User: The target is antibiotic biosynthesis monooxygenase from Alphaproteobacteria.

Target sequence: MSGLVITVDFTIKPGCMSAFRQLMDANAIASCRDEPGCRRFDVLVPADDADRIFLYEIYDDRAAFEAHLKSPHFIRFDRDSADLVLDKRVAQFTLACEGSRT

Starting antibody Fv, numbered sequentially along each chain: VH: QVQLQQSGPRLVRPSQTLSLTCAISGDSVSSRHIYWSWIRQSPSRGLEWLGRTFYSYEWLNDYAVSVKSRITVNPDTSRNQFTLQLNSVTPEDTALYYCARAVLGDDPVSVYFDYWGQGTLVTVSS VL: QSALTQPASVSGSPGQSITISCTGTSSSGVKMDYVSWYQQHPDKAPKVLLYEVSKRLSGVSSRFSGSKSGNTASLTISGLQAEDQADYHCSSIDSSYLPVFGGGTKLTVL

The two are predicted to dock like this:
Amino acid sequence: MSGLVITVDFTIKPGCMSAFRQLMDANAIASCRDEPGCRRFDVLVPADDADRIFLYEIYDDRAAFEAHLKSPHFIRFDRDSADLVLDKRVAQFTLACEGSRT
Amino acid sequence: QVQLQQSGPRLVRPSQTLSLTCAISGDSVSSRHIYWSWIRQSPSRGLEWLGRTFYSYEWLNDYAVSVKSRITVNPDTSRNQFTLQLNSVTPEDTALYYCARAVLGDDPVSVYFDYWGQGTLVTVSS
Amino acid sequence: QSALTQPASVSGSPGQSITISCTGTSSSGVKMDYVSWYQQHPDKAPKVLLYEVSKRLSGVSSRFSGSKSGNTASLTISGLQAEDQADYHCSSIDSSYLPVFGGGTKLTVL
């Protein structure tokens, strides 16, 4: 097993996307900068829904994800964004293959 | 108003497991951004933070290095309580044990303990 | 040895001001910007007075104030009263963001 993948599908309250993105983007940047076990943290904008955000995250293992959930930048994001979010769905995967360009 | 009520045995023999329970009223053990903590006090060591359980998308734990190999702190959502288990106790584990709620300051790395249980004096002796 | 060092005891007379120090040891990595202070009367659980060095909890007298200089946080009690006689503990977080406590200070009001 080469890594742990977390996906998160957020539904954001109408009118709150700009505020949410400011908080989320800061969390994404800090995650990759400050967490040795965070390999990737992408903030994805669905092509066809202005009120949704999708996260694609890769960690070394389960302990690395737990370290993320305990980090100052995640706790700040989670506390400050709570009132901006209508729904959140989290899924976990094992990274089986990571394609690359030649 | 939050209240923390402790229960558990007050005498434990060496090599056995110390088990304590902290029942919560006025709050939920599942409350986000709340740390449910165990702290002990002795004349020789003063206050000593032992560990915590908390809910942050998942149930998580942190433990003090000094006890990490022997400690477990678990939530019980159905009874709205949390527990301490400390394995393989010695007389050095004799102390007054507190449960406490910790909350975040204005900076999320800052925590302070705003509600405490009544304390349970646990003696480890043959 | 504690990661936070406090004097074992301090004393003062009613009406005076006293200060209790809490110093992070150089090797501890304790983050002194997040110091909290607790008052503990005999046979009672601790009660939080201040957090983040100087921020006072609701219902705590303005006679209690906090400050920090370098690696030392200080609790100051002005207008000392007999009921201030208690143990005082500082706490903060270590380099892993886990709580640590000082050794405690016994305040005697003479």

Model: All the structures and binding changes discussed here are computed predictions, not experimental observations.

User: Suppose heavy R32->K + D107->T were present. Would the antibody become a poorer binder?

Model: Yes, a far poorer one is predicted. In the starting design, heavy R32 forms a salt bridge with target D78, and heavy D107 another with target R76. Lysine keeps the charge with a shorter reach, while threonine gives its charge up. The variant has no reliable placement on the target, so its contacts are unknown. The starting design remains the reference.

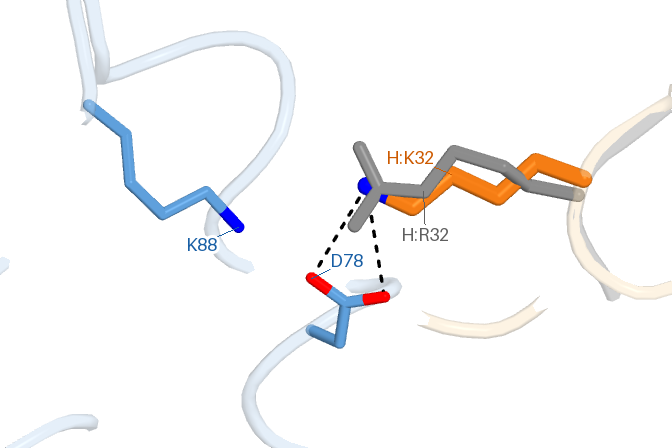
Heavy R32->K near target D78 and K88, with the old side chain gray, the new one orange and target residues blue. Throughout, dashed lines are the polar contacts of just the one model drawn; only those that persist from model to model count as bonds in the text.

User: Would ordering heavy H33->N + F54->Y give me a better binder than I have now?

Model: No, a much worse one, by prediction. Heavy H33 hydrogen-bonds to target D78 and rests against it and R79, while heavy F54 lies against target K70. Asparagine may lack the ring's packing surface, or tyrosine's hydroxyl may fit badly, but no dependable arrangement emerges to settle this.

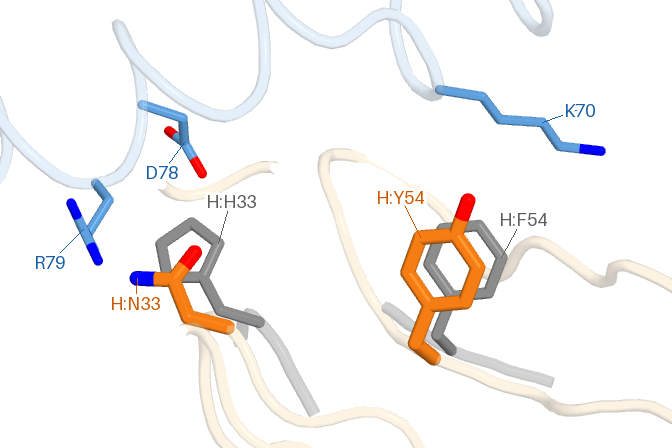
Heavy H33->N + F54->Y with target K70, D78 and R79.

User: What would you expect from heavy H33->R + E58->N + D107->E?

Model: Expect stronger binding, probably. Heavy R33 replaces the hydrogen bond to target D78 with a salt bridge, and heavy E107 keeps the bridge to target R76. Heavy N58 gives up a bridge to target R62 and only grazes that area. Heavy L104 now meets target I75, while heavy P108 leaves target R79. The new charge pair may help, though no mutation is isolated. This variant becomes the reference.

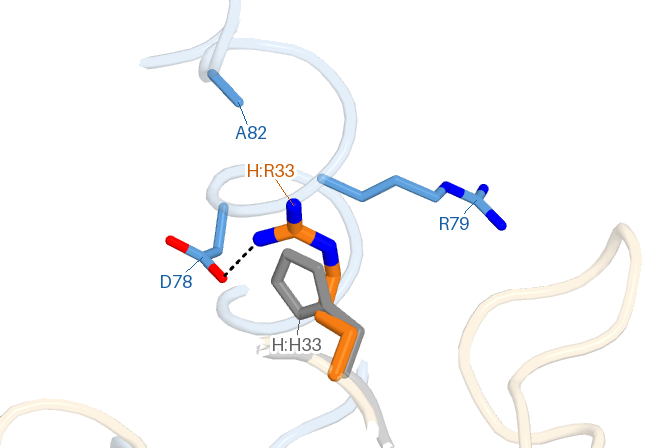
Heavy H33->R beside target D78, R79 and A82.

User: Is heavy R33->D + light Y97->M harmful or helpful?

Model: Very harmful, the prediction suggests. Heavy R33 pairs with target D78, which aspartate would probably repel, and methionine removes the light-chain ring lying against target P72. Both explanations are inferences, since the variant cannot be placed with confidence.

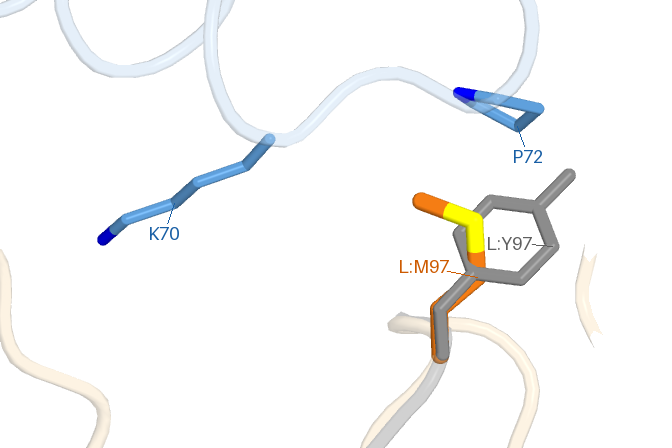
Light Y97->M, overlaid on the reference pose, near target K70 and P72.

User: Would the heavy L60->V + N61->D + D106->A variant bind less well than the reference?

Model: Yes, far less well, as modelled. Heavy L60 spans target E66, L69 and K70, whereas the shorter valine reaches only E66. Heavy position 61 loses its backbone hydrogen bond to target K70, and heavy E107 its bridge to target R76. Heavy A106 keeps the backbone bond to target R79, so the loosened hold around K70 is a plausible cause.

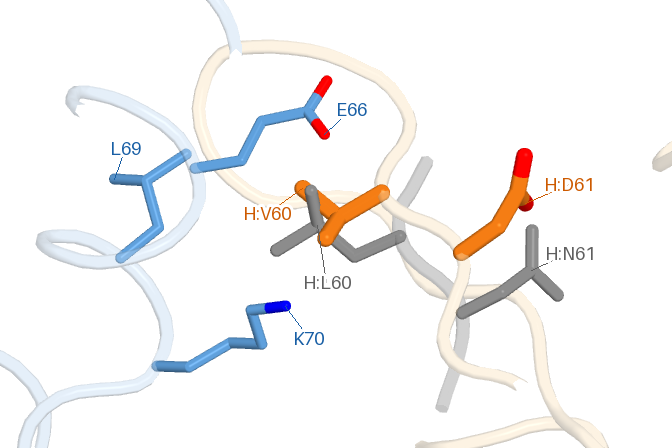
Heavy L60->V + N61->D with target E66, L69 and K70.

User: Verdict on heavy F54->L + heavy G105->Y + light Y97->F?

Model: Strongly detrimental in the prediction. In the reference, heavy F54 touches target K70, light Y97 touches target P72, and heavy G105 makes a backbone hydrogen bond to target R79. Replacing glycine with a bulky ring could distort that loop, but there is no trustworthy complex to show which mutation matters.

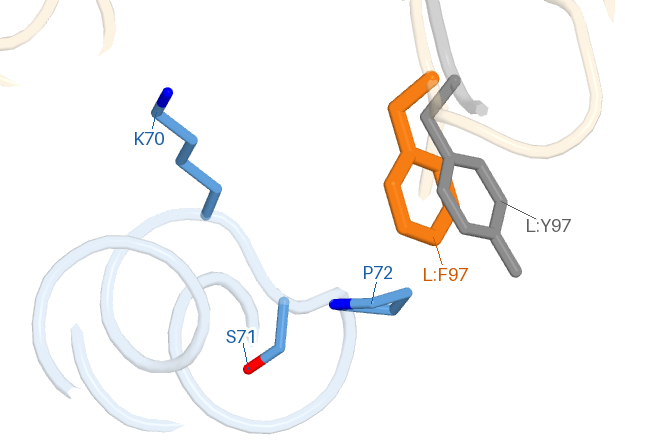
Light Y97->F, overlaid on the reference pose, near target K70, S71 and P72.

User: Suppose heavy R33->Y + Y57->G + E107->Y were present. Would this be a poorer binder?

Model: Yes, it is predicted to be much poorer. The mutations remove the charges that pair with target D78 and R76, plus the heavy Y57 ring, which in the reference sits against target F65, L69, F74, K88 and V90. The new contacts are uncertain, but losing both charge pairing and packing could explain the drop.

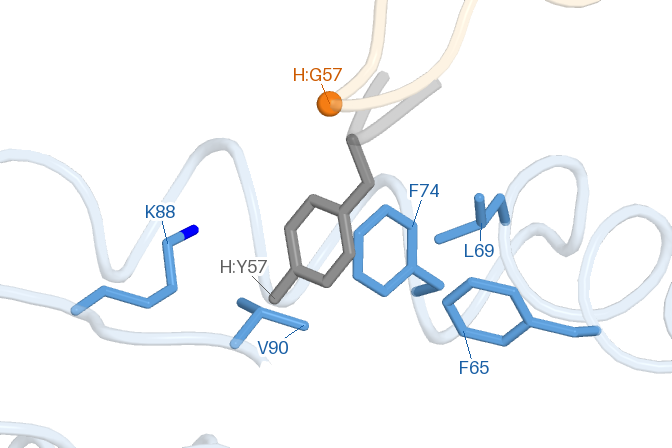
Heavy Y57->G, overlaid on the reference pose, with target F65, L69, F74, K88 and V90.

User: Would ordering heavy R33->D + V109->I get me a better binder?

Model: No, a worse one is predicted. Heavy D33 puts a negative charge beside target D78, where arginine makes a salt bridge, and heavy L104 loses touch with target I75. Heavy I109 meets target P72 just as valine does, which makes charge repulsion the likelier cause.

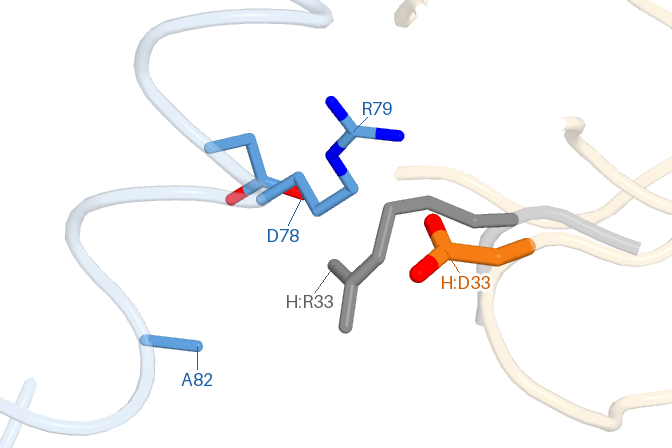
Heavy R33->D beside target D78, R79 and A82.

User: What would you expect if heavy R33->T + Y57->M + P108->Y were applied?

Model: Expect much weaker binding, most likely. Heavy T33 only brushes target D78, with no salt bridge. Heavy Y108 trades proline's packing against target I75 and R76 for glancing contacts, and heavy E107 loses its bridge to R76. Heavy M57 keeps much of tyrosine's packing and heavy L104 gains target R79, so the trouble may lie at heavy positions 33 and 108.

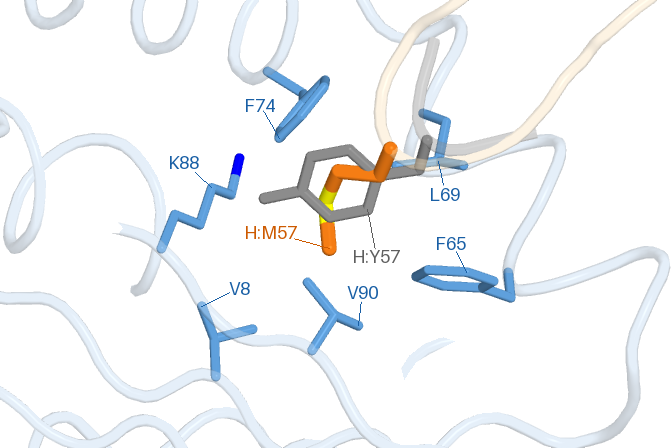
Heavy Y57->M among target F65, L69, F74, K88 and V90.

User: Is heavy R33->H + P108->V harmful or helpful?

Model: Helpful, according to the prediction. Heavy H33 exchanges the salt bridge for a hydrogen bond and packing with target D78, still touching R79. Heavy V108 keeps proline's contacts with target I75 and R76 and adds P72, suggesting that a small branched side chain suits this largely nonpolar patch, though the two mutations cannot be separated. Heavy L104 loses target I75 and heavy E107 loses its bridge to target R76, so neither contact seems essential. This is the new reference.

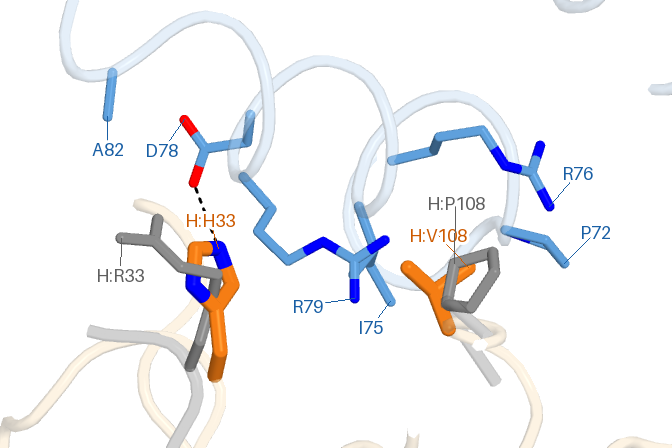
Heavy R33->H + P108->V with target P72, I75, R76, D78 and R79.

User: Would heavy N58->I + light K31->Y bind less well than the reference?

Model: No, it is predicted to bind better. Heavy N58 rests against target L69 in the reference, and isoleucine covers both L69 and F65, a sensible match for two hydrophobic residues. Light position 31 has no stable target contact before or after, although an indirect contribution remains possible. Both mutations carry forward into the reference.

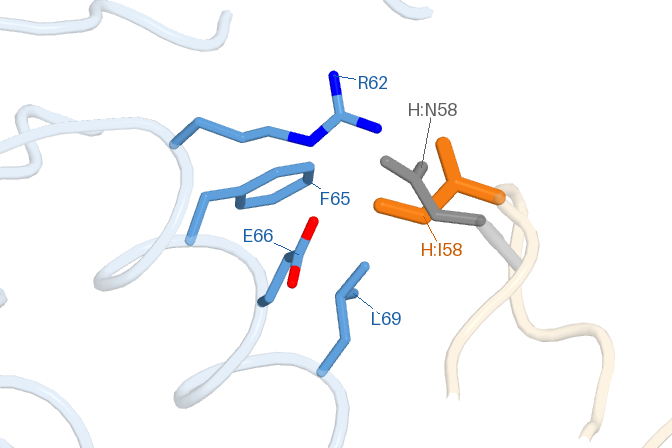
Heavy N58->I near target R62, F65, E66 and L69.

User: Verdict on heavy R32->E + Y57->P + I58->L?

Model: Severely detrimental, as computed. Glutamate reverses the charge that pairs with target D78. Proline removes a tyrosine that now lies against target F74 and hydrogen-bonds to D78 and K88, and it may also bend the loop. With no reliable placement, it is unclear whether leucine keeps isoleucine's packing.

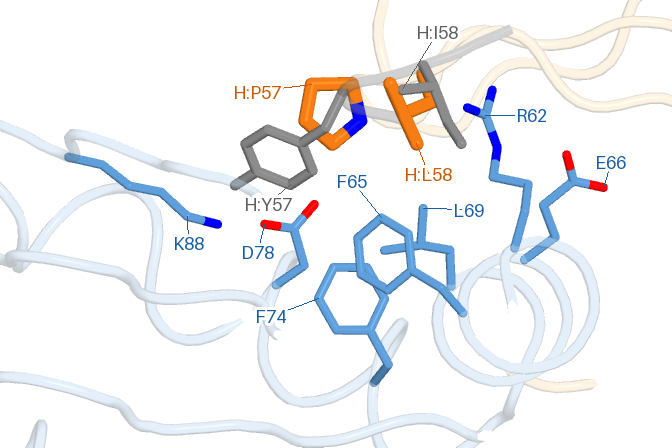
Heavy Y57->P + I58->L, overlaid on the reference pose, with target F65, L69, F74, D78 and K88.

User: Suppose heavy Y57->Q + heavy V108->Q + light Y97->V were present. Would binding be poorer?

Model: Yes, far poorer in the prediction. Heavy Q57 keeps a hydrogen bond to target K88 and touches L69, but loses F74 and D78. Polar heavy Q108 only skims the helix that valine sits against, and light V97 no longer holds target P72. A new hydrogen bond from heavy S56 to the target L69 backbone apparently does not compensate.

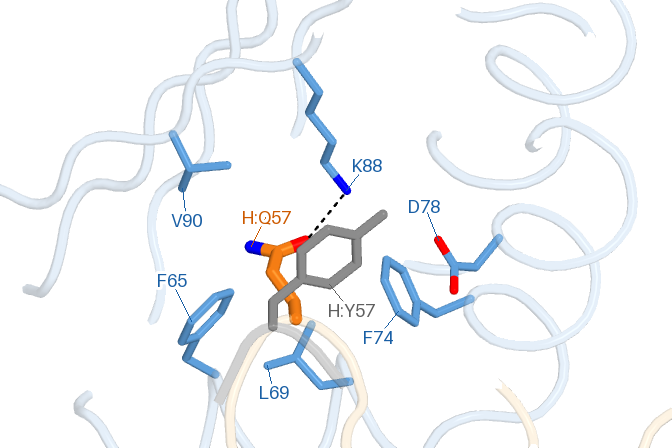
Heavy Y57->Q with target L69, F74, D78 and K88.

User: Would ordering heavy F54->I + Y57->Q + V109->T give me a better binder?

Model: No, a roughly equivalent one is predicted, so the reference stays. Heavy I54 loses contact with target K70, heavy T109 meets target P72 like the similarly shaped valine, and heavy Q57 again touches target L69 and bonds to K88. Since Y57->Q is tolerated here, the previous variant's drop more likely involves heavy V108->Q, light Y97->V or both.

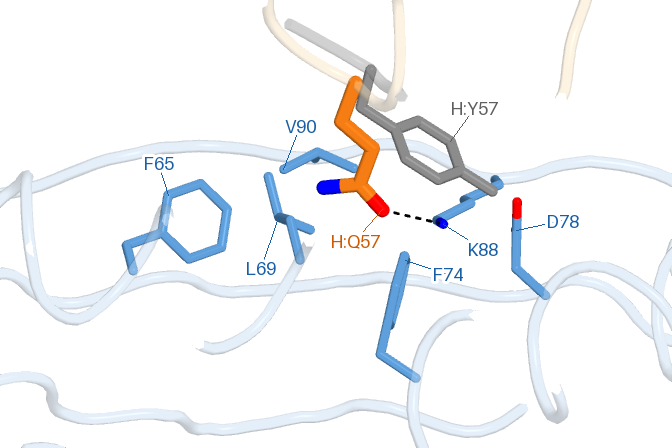
Heavy Y57->Q among target F65, L69, F74, D78, K88 and V90.

User: What would you expect from heavy H33->Y + L60->Y?

Model: Expect far weaker binding, probably. Heavy H33 fits against target D78 and R79, and heavy L60 against target E66, L69 and K70. Tyrosine is larger than either and might crowd these helical surfaces, but the variant's position is too uncertain to confirm that.

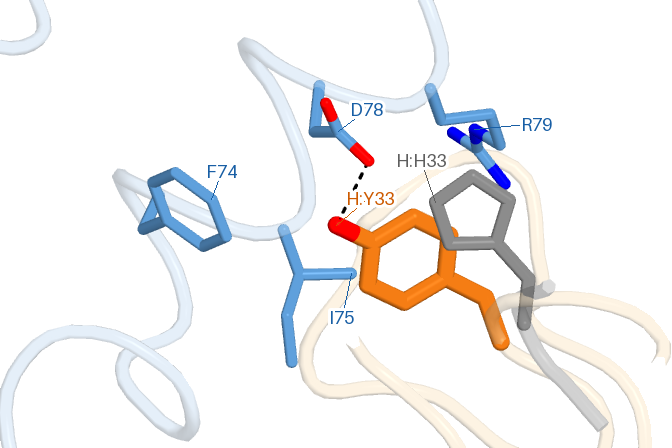
Heavy H33->Y near target F74, I75, D78 and R79.

User: Is heavy H33->F + L60->R harmful or helpful?

Model: Very harmful, going by the prediction. Phenylalanine cannot make histidine's hydrogen bond to target D78, and arginine brings a positive charge to where leucine touches target L69 and K70. Either could matter, and no well-defined complex is available to distinguish them.

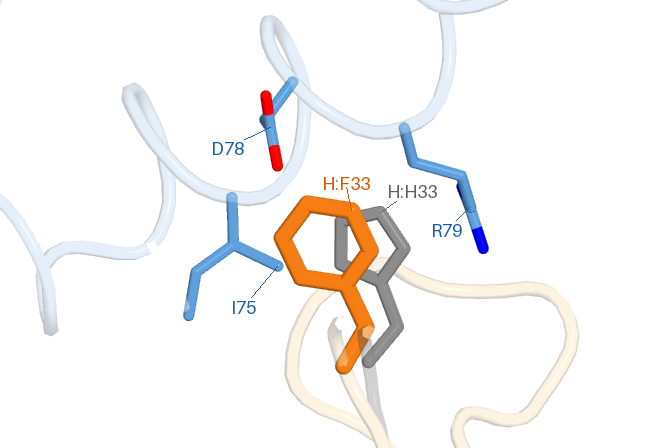
Heavy H33->F, overlaid on the reference pose, near target I75, D78 and R79.

User: Would the heavy Y57->K + I58->W variant bind less well than the reference?

Model: Yes, much less well, as modelled. Heavy K57 loses tyrosine's hydrogen bonds to target D78 and K88 and sets a positive charge near K88, which probably repels it. Heavy W58 extends beyond isoleucine's contacts to target R62 and E66, but touching more surface does not rescue the variant, and its bulk could itself be a cost.

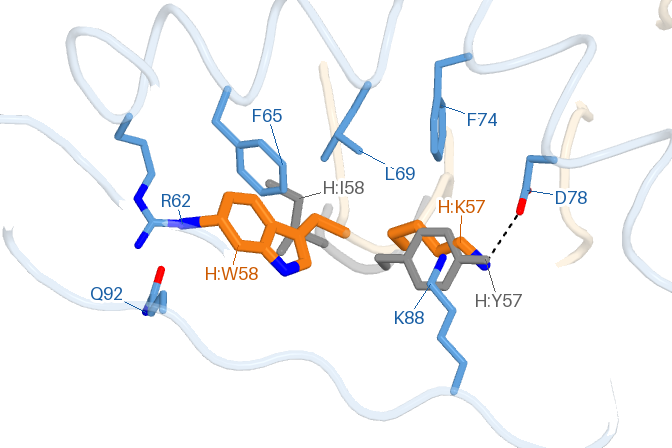
Heavy Y57->K + I58->W with target R62, F65, L69, F74, D78 and K88.

User: Verdict on heavy R32->H + D106->Y?

Model: Detrimental, by prediction. Heavy H32 offers target D78 a hydrogen bond in place of a salt bridge. Heavy H33 also loses its bond to D78 and its packing against target R79, and heavy Y57 its bond to target K88. Heavy Y106 retains the backbone bond to R79, so the disturbed network around D78 seems the likelier cause.

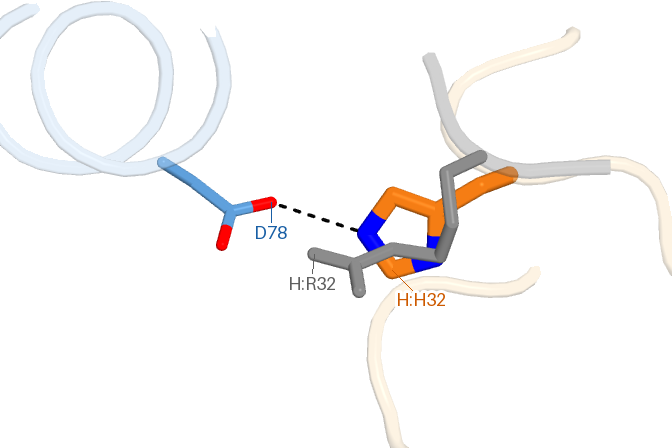
Heavy R32->H beside target D78.

User: Which design comes out best overall?

Model: The one that differs from the start by heavy E58->I + heavy D107->E + heavy P108->V + light K31->Y. It is predicted to bind far better than the starting design, with a confidently modelled interface.

Its sequence: VH: QVQLQQSGPRLVRPSQTLSLTCAISGDSVSSRHIYWSWIRQSPSRGLEWLGRTFYSYIWLNDYAVSVKSRITVNPDTSRNQFTLQLNSVTPEDTALYYCARAVLGDEVVSVYFDYWGQGTLVTVSS VL: QSALTQPASVSGSPGQSITISCTGTSSSGVYMDYVSWYQQHPDKAPKVLLYEVSKRLSGVSSRFSGSKSGNTASLTISGLQAEDQADYHCSSIDSSYLPVFGGGTKLTVL

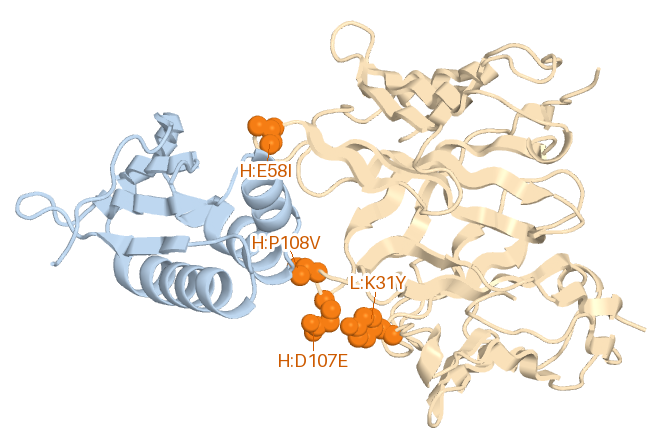
The whole final complex, with the target pale blue, the binder pale orange and side chains that differ from the start as orange spheres.

User: What does this target want from a binder?

Model: The predictions favor polar partners around target D78 and compact hydrophobic packing along the neighboring helical surface. Every variant combines mutations, so the preferences at single positions are inferences.

For target D78, they favor arginine at heavy 32 and histidine at heavy 33, where arginine also works. For packing, they favor isoleucine at heavy 58 against target F65 and L69, leucine at heavy 60 across target E66, L69 and K70, and valine at heavy 108 against target P72, I75 and R76. Heavy V109 and light Y97 also cover P72. Heavy 57 seems to suit a neutral hydrogen-bonding partner for target K88, either tyrosine or, in one combination, glutamine.

The best design also holds target K70 through heavy F54 packing, a heavy D62 salt bridge and a heavy N61 backbone bond, and target R79 through backbone bonds from heavy G105 and D106. Salt bridges to target R62 and R76 appear dispensable.

The predictions disfavor acidic residues facing target D78, lysine at heavy 57 beside target K88, and glycine or proline at that same position. Variants with phenylalanine or tyrosine at heavy 33, tyrosine or glutamine at heavy 108, or any tried replacement of heavy L60 or light Y97 also rank poorly.